The binder covered a patch of an acyl-CoA-binding protein from Neisseriales, made up of a loop and the helical surfaces beside it. The binder was an antibody Fv, a paired heavy and light variable domain. All structures and outcomes here came from a predictive model, so real binding may differ.

Target: MSELEQQFIEMVEAVKNATINFQPNNIEKLKLYAFYKQATIGDIQGECPSVMNMVERAKWNAWNAIKGWSKEKAMQAYIDILKDK

Starting Fv: VH: EVQLQESGPSLVKPSQTLSLTCSVTGDSIEYGLWSWIRKFPGNKLEYMGYIDLVGGTNYHPSLKSRISITRDTSKNQYYLQLNSVTTEDTATYYCARLGSGYWGQGTSVTVSS VL: DIVLTQSPATLSVTPGDSVSLSCRASQSVSNALHWYQQKSHESPRLLIKYISQSLSGIPSRFSGSGSGTDFTLSINSVETEDFGMYFCQQDRQNPLTFGGGTKLEIK

Antibody residues carry H: or L: for the heavy or light chain, and target residues have no prefix. Numbering runs sequentially along each chain, without a standard antibody scheme. Each variant was built on and compared with the template, the best design up to that point.

## Variant 1: CDR-H3

H:L98F was predicted to diminish binding. The leucine had packed against V51 in the target's loop, and with phenylalanine the model found no reliable binding mode. The rigid ring may have been too bulky for that space.

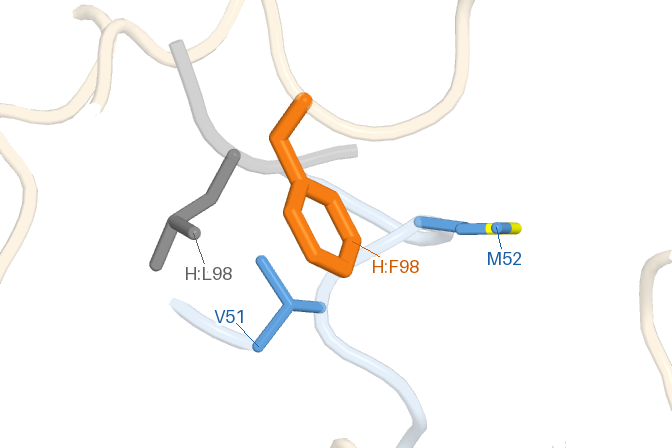
H:L98F near V51 and M52, with the old side chain gray, the new one orange and target residues blue. In every panel, a dashed line is a polar contact in that particular model; the text counts only contacts that most of the models share.

## Variant 2: three CDRs

H:L33I/H:L53W/L:Y50R was expected to be a weaker binder. In the template, H:L33 lay against V51, M54 and R57, H:L53 grazed I27, L30 and A58, and L:Y50 covered S50 and M52. The variant's placement was uncertain, leaving no way to single out a cause.

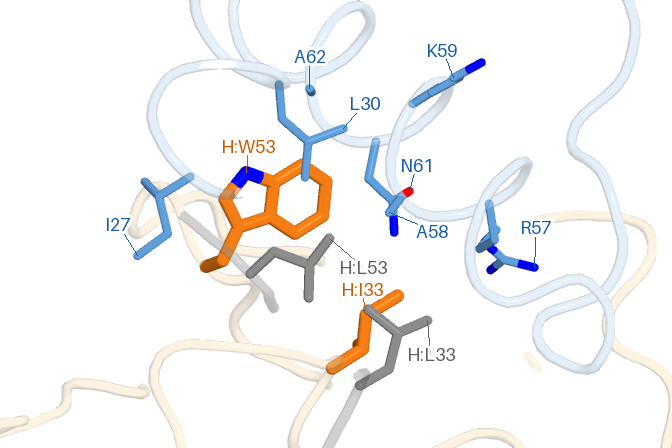
H:L53W and H:L33I with I27, L30, R57, A58, N61 and nearby target residues.

## Variant 3: CDR-H1

H:Y31F left predicted binding about the same. Tyrosine had packed on M54, whereas phenylalanine only brushed N26 and M54. The hydroxyl seemed dispensable, and the template was kept.

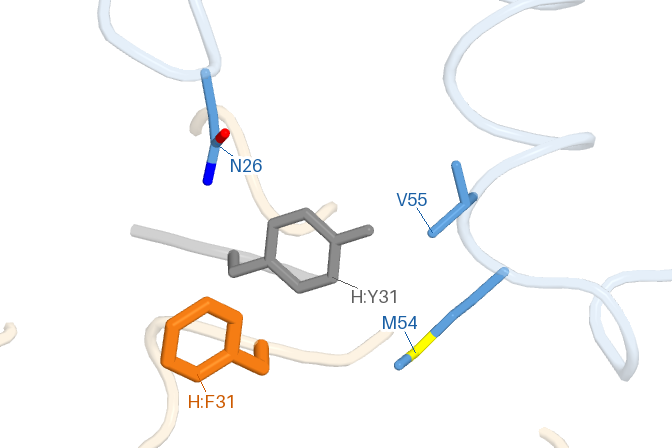
H:Y31F beside N26, M54 and V55.

## Variant 4: CDR-H3

With H:G99R, the Fv was expected to be a far weaker binder. Glycine had sat just within reach of V51 and M52, and the variant could not be placed reliably. A long, charged side chain probably had no room there.

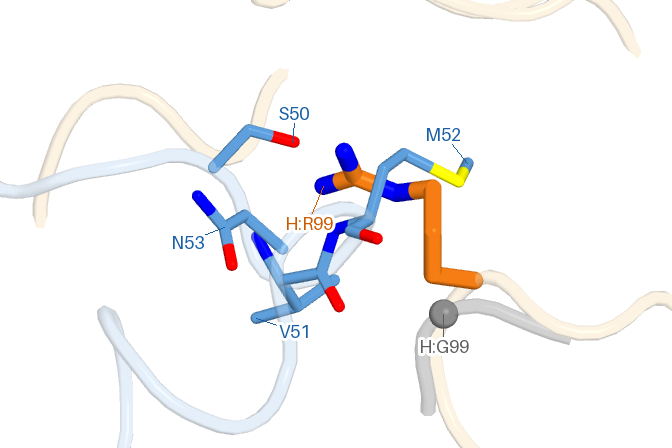
H:G99R overlaid on the template's pose, near S50, V51, M52 and N53.

## Variant 5: CDR-H2

The pair H:Y50F/H:D52S was predicted to diminish binding. H:Y50 had hydrogen-bonded to N61, while H:D52 had no consistent partner. No dependable complex emerged. Phenylalanine lacks the hydroxyl for that bond, a plausible cost, though the serine may also have mattered.

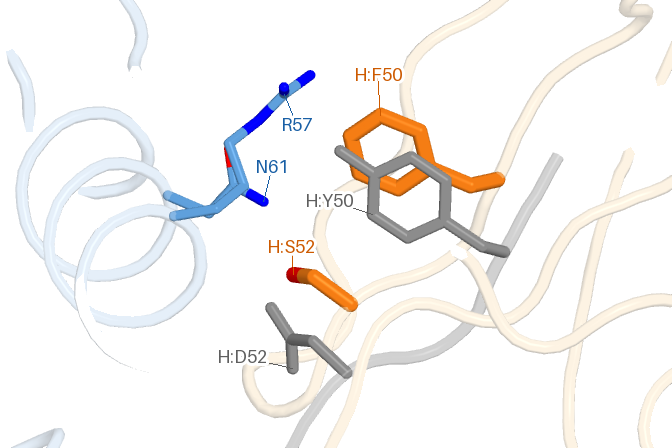
H:Y50F and H:D52S with R57 and N61.

## Variant 6: both chains

H:Y31F/H:G56I/L:N94D was predicted to boost binding, and it became the template. H:I56 packed on N61 and A62, where glycine had made no lasting contact. L:D94 turned a hydrogen bond with R57 into a salt bridge, and H:F31 shifted from M54 to V55.

Nearby, H:Y50 gained a hydrogen bond to R57 and H:D52 one to N61, while the L:D91 backbone lost its bond to R57. Since H:Y31F alone had been neutral, the added packing and charge pairing were likelier explanations, but neither was tested separately.

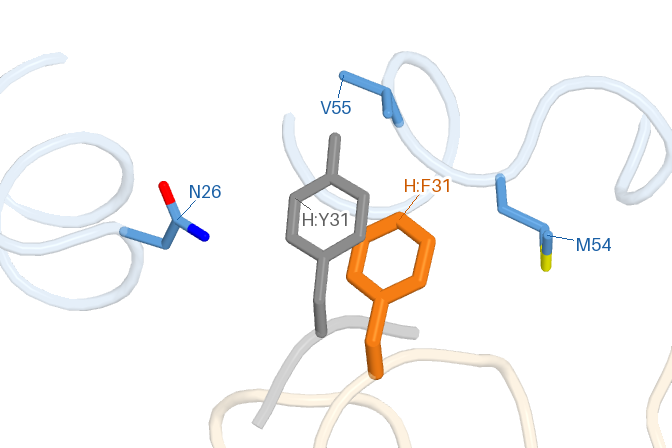
H:Y31F with N26, M54 and V55.

## Variant 7: CDR-H1 and CDR-L1

H:L33F/L:A32Q was expected to be a stronger binder and took over as the template. The phenylalanine kept leucine's contacts with M54 and R57 but exchanged V51 for A58. Glutamine reached a loop that alanine had not engaged, packing on S50 and hydrogen-bonding to the C48 backbone.

The L:D91 backbone bond to R57 returned, while the new H:Y50 and H:D52 bonds and the packing of H:I56 on N61 disappeared. Either the broader ring or the longer polar side chain could have outweighed those losses.

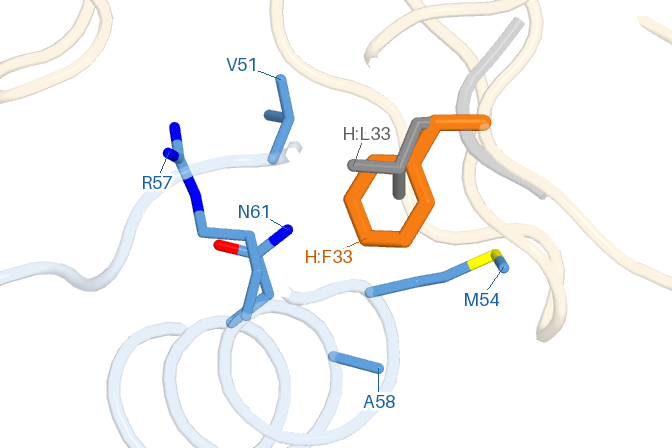
H:L33F among V51, M54, R57, A58 and N61.

## Variant 8: CDR-H2

H:Y50Q was predicted to diminish binding sharply. Tyrosine's hydrogen bond to N61 gave way to glancing contacts with V51, R57 and N61, and both H:L98 and L:D91 stopped packing on V51. Glutamine can also form hydrogen bonds, so the ring's reach and rigidity probably mattered too.

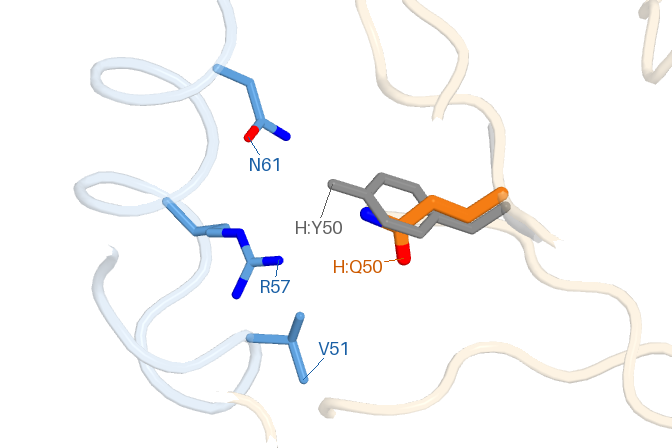
H:Y50Q near V51, R57 and N61.

## Variant 9: CDR-H2 and CDR-H3

H:I56F/H:G99F was expected to be a much weaker binder. H:I56 had rested on A62 and H:G99 had skimmed V51 and M52, but the variant had no trustworthy pose. Together with H:G99R, this suggested little room at H:G99, although the other new ring may have contributed.

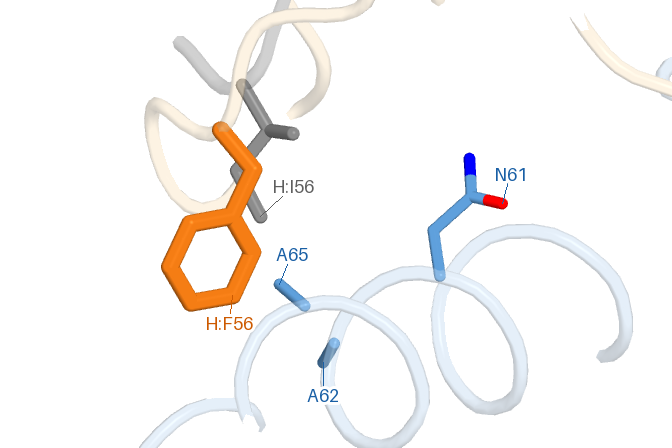
H:I56F beside N61, A62 and A65.

## Variant 10: CDR-L1

On its own, L:H34I was predicted to diminish binding. Isoleucine packed on M52 as histidine had, but framework residue L:L46 lost touch with M52, while H:L53 picked up M54. A branched side chain may have fitted around the methionine less well than a flat ring.

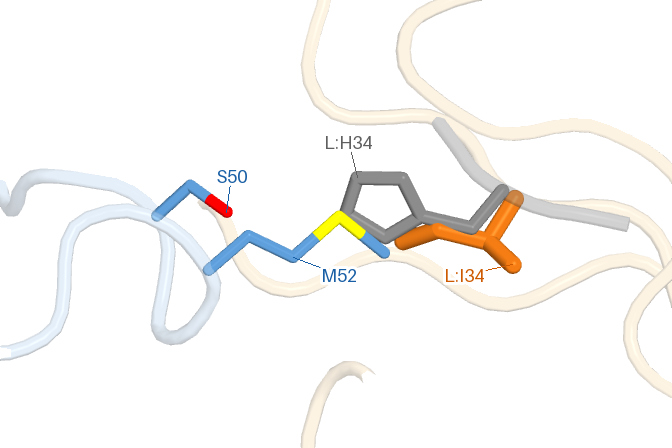
L:H34I with S50 and M52.

## Variant 11: three CDRs

A weaker binder was expected from H:F33D/H:L53F/L:R92L. Aspartate kept M54 but lost the ring's packing on R57 and A58, and leucine still touched E47 but could not form arginine's salt bridge. H:F53 added M54 to its A58 contact and H:V54 reached N26, apparently too little to compensate.

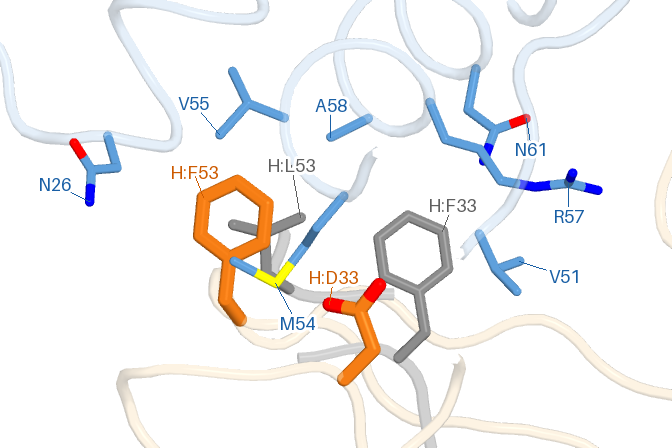
H:L53F and H:F33D with N26, M54, R57, A58 and neighboring target residues.

## Variant 12: CDR-H1

The single mutation H:I29D was predicted to boost binding and was carried into the template. Isoleucine had no steady target contact, whereas the aspartate's backbone hydrogen-bonded to N26. H:F31 gained packing on L30 and A58, and H:F33 on V51.

In exchange, L:Q32 lost its bond to C48, and L:D91 lost its V51 packing and its backbone bond to R57. Because the new bond used the backbone, the benefit may have come from a reseated CDR-H1 more than from the charge.

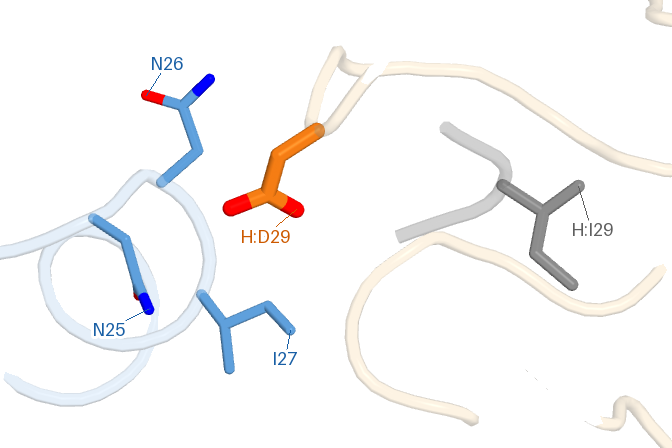
H:I29D near N25, N26 and I27, with the previous binder overlaid on the new pose.

## Variant 13: CDR-H2 and CDR-L3

H:N58D/L:L96V was expected to be a far weaker binder. H:D58 formed a salt bridge with R57, which asparagine had only grazed. However, the shorter L:V96 hardly reached V51, and H:L98 lost V51 too. Looser hydrophobic packing may have cost more than the charge pair returned.

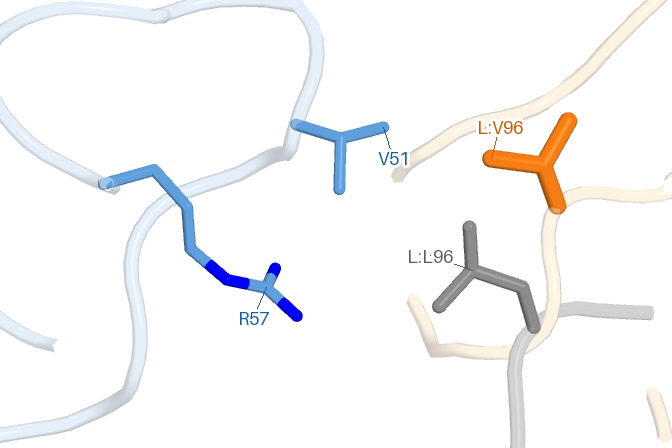
L:L96V with V51 and R57.

## Variant 14: CDR-H2

For H:L53P/H:N58D, the model predicted greatly diminished binding. H:L53 had by now settled on N26 and I27, and proline left them for A58. This time H:D58 found no stable partner, so its salt bridge was not dependable.

H:F33 also lost V51, though H:R97 reached M54 and the L:Q32 bond to C48 and L:D91 packing on V51 returned. Both variants carrying H:N58D fared badly, but it was never tried alone.

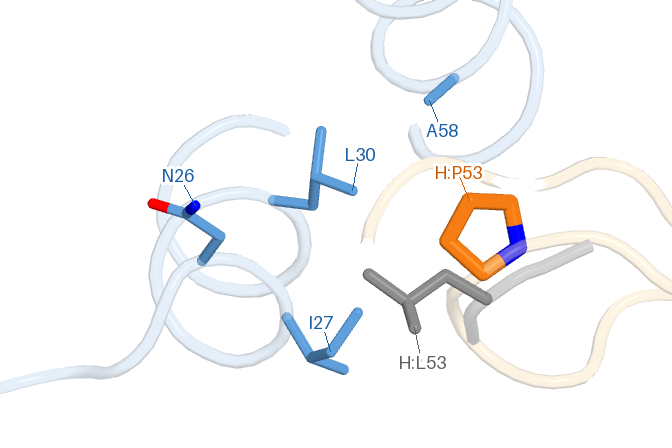
H:L53P near N26, I27, L30 and A58.

## Variant 15: three CDRs

H:L53P/H:S100P/L:Q93K was predicted to diminish binding. H:P53 again traded N26 and I27 for A58, H:P100 moved from serine's partner M54 to M52, and L:K93 stayed as unengaged as the glutamine.

H:F31 lost A58, and H:F33 slid from V51 and M54 toward N61, while H:E30 gained N26 and H:R97 gained M54. Prolines restrict the backbone and may have displaced the rings by reshaping neighboring loops.

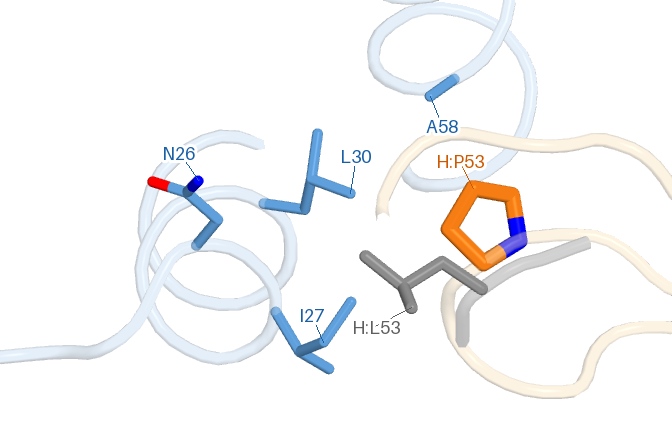
H:L53P with N26, I27, L30 and A58.

## Variant 16: three CDRs

H:F33M/H:L53S/L:Y50W was expected to be a weaker binder. Methionine held V51 and R57 but swapped M54 for A58, and serine replaced leucine's packing on N26 and I27 with faint contacts to I27 and L30. Tryptophan added N53 to tyrosine's S50 and M52, and L:D91 regained V51. The smaller heavy-chain contacts may have outweighed those gains.

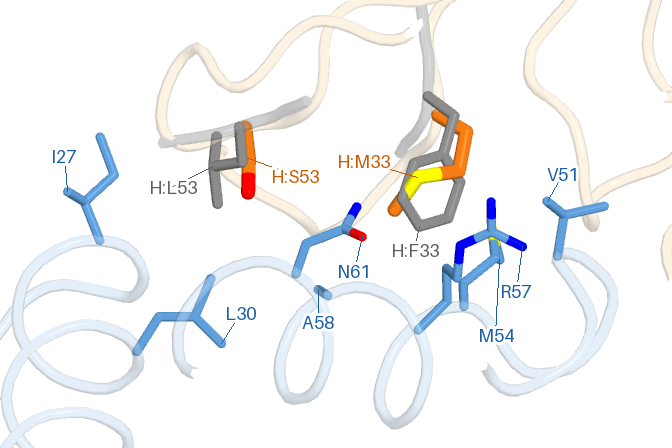
H:F33M and H:L53S with I27, L30, V51, M54, R57, A58 and N61.

## What the target wants

The best design was variant 12, carrying H:I29D/H:Y31F/H:L33F/H:G56I/L:A32Q/L:N94D. It had a confidently modelled interface and was expected to be a far stronger binder than the starting Fv.

Final Fv: VH: EVQLQESGPSLVKPSQTLSLTCSVTGDSDEFGFWSWIRKFPGNKLEYMGYIDLVGITNYHPSLKSRISITRDTSKNQYYLQLNSVTTEDTATYYCARLGSGYWGQGTSVTVSS VL: DIVLTQSPATLSVTPGDSVSLSCRASQSVSNQLHWYQQKSHESPRLLIKYISQSLSGIPSRFSGSGSGTDFTLSINSVETEDFGMYFCQQDRQDPLTFGGGTKLEIK

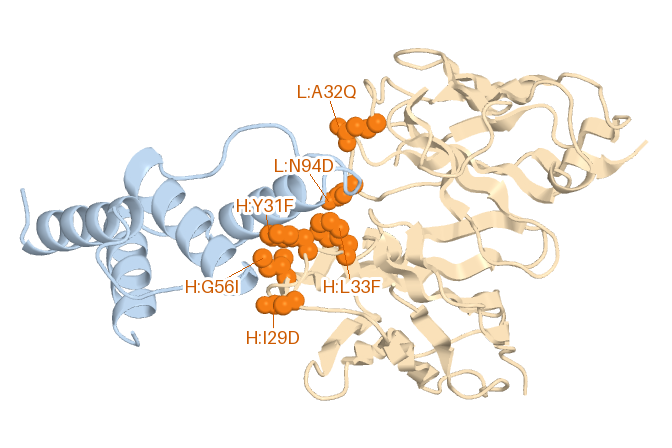
The final complex, with the target pale blue, the binder pale orange and mutated side chains as orange spheres.

On the target's loop, the predictions favored close nonpolar packing: leucines H:L98 and L:L96 on V51, and L:H34, L:L46, L:K49 and L:Y50 around M52. Polar partners completed the site, with L:D91 bonding to S50 and the V51 backbone, and L:R92 pairing with E47.

Across the helices, they favored phenylalanines at H:F31 and H:F33, spanning L30 and V51 to A58, flanked by aliphatic H:L53, H:V54 and H:I56. H:Y50 supplied hydrogen bonds to R57 and N61, and aspartates suited the contacts of L:D94 with R57, H:D52 with N61 and H:D29, through its backbone, with N26.

The predictions argued against bulk at H:G99 or H:L98 and against replacing H:Y50 or L:H34. On evidence from combined mutations only, they also disfavored shortening L:L96, replacing H:L53 or H:F33, and adding another acid near R57 at H:N58.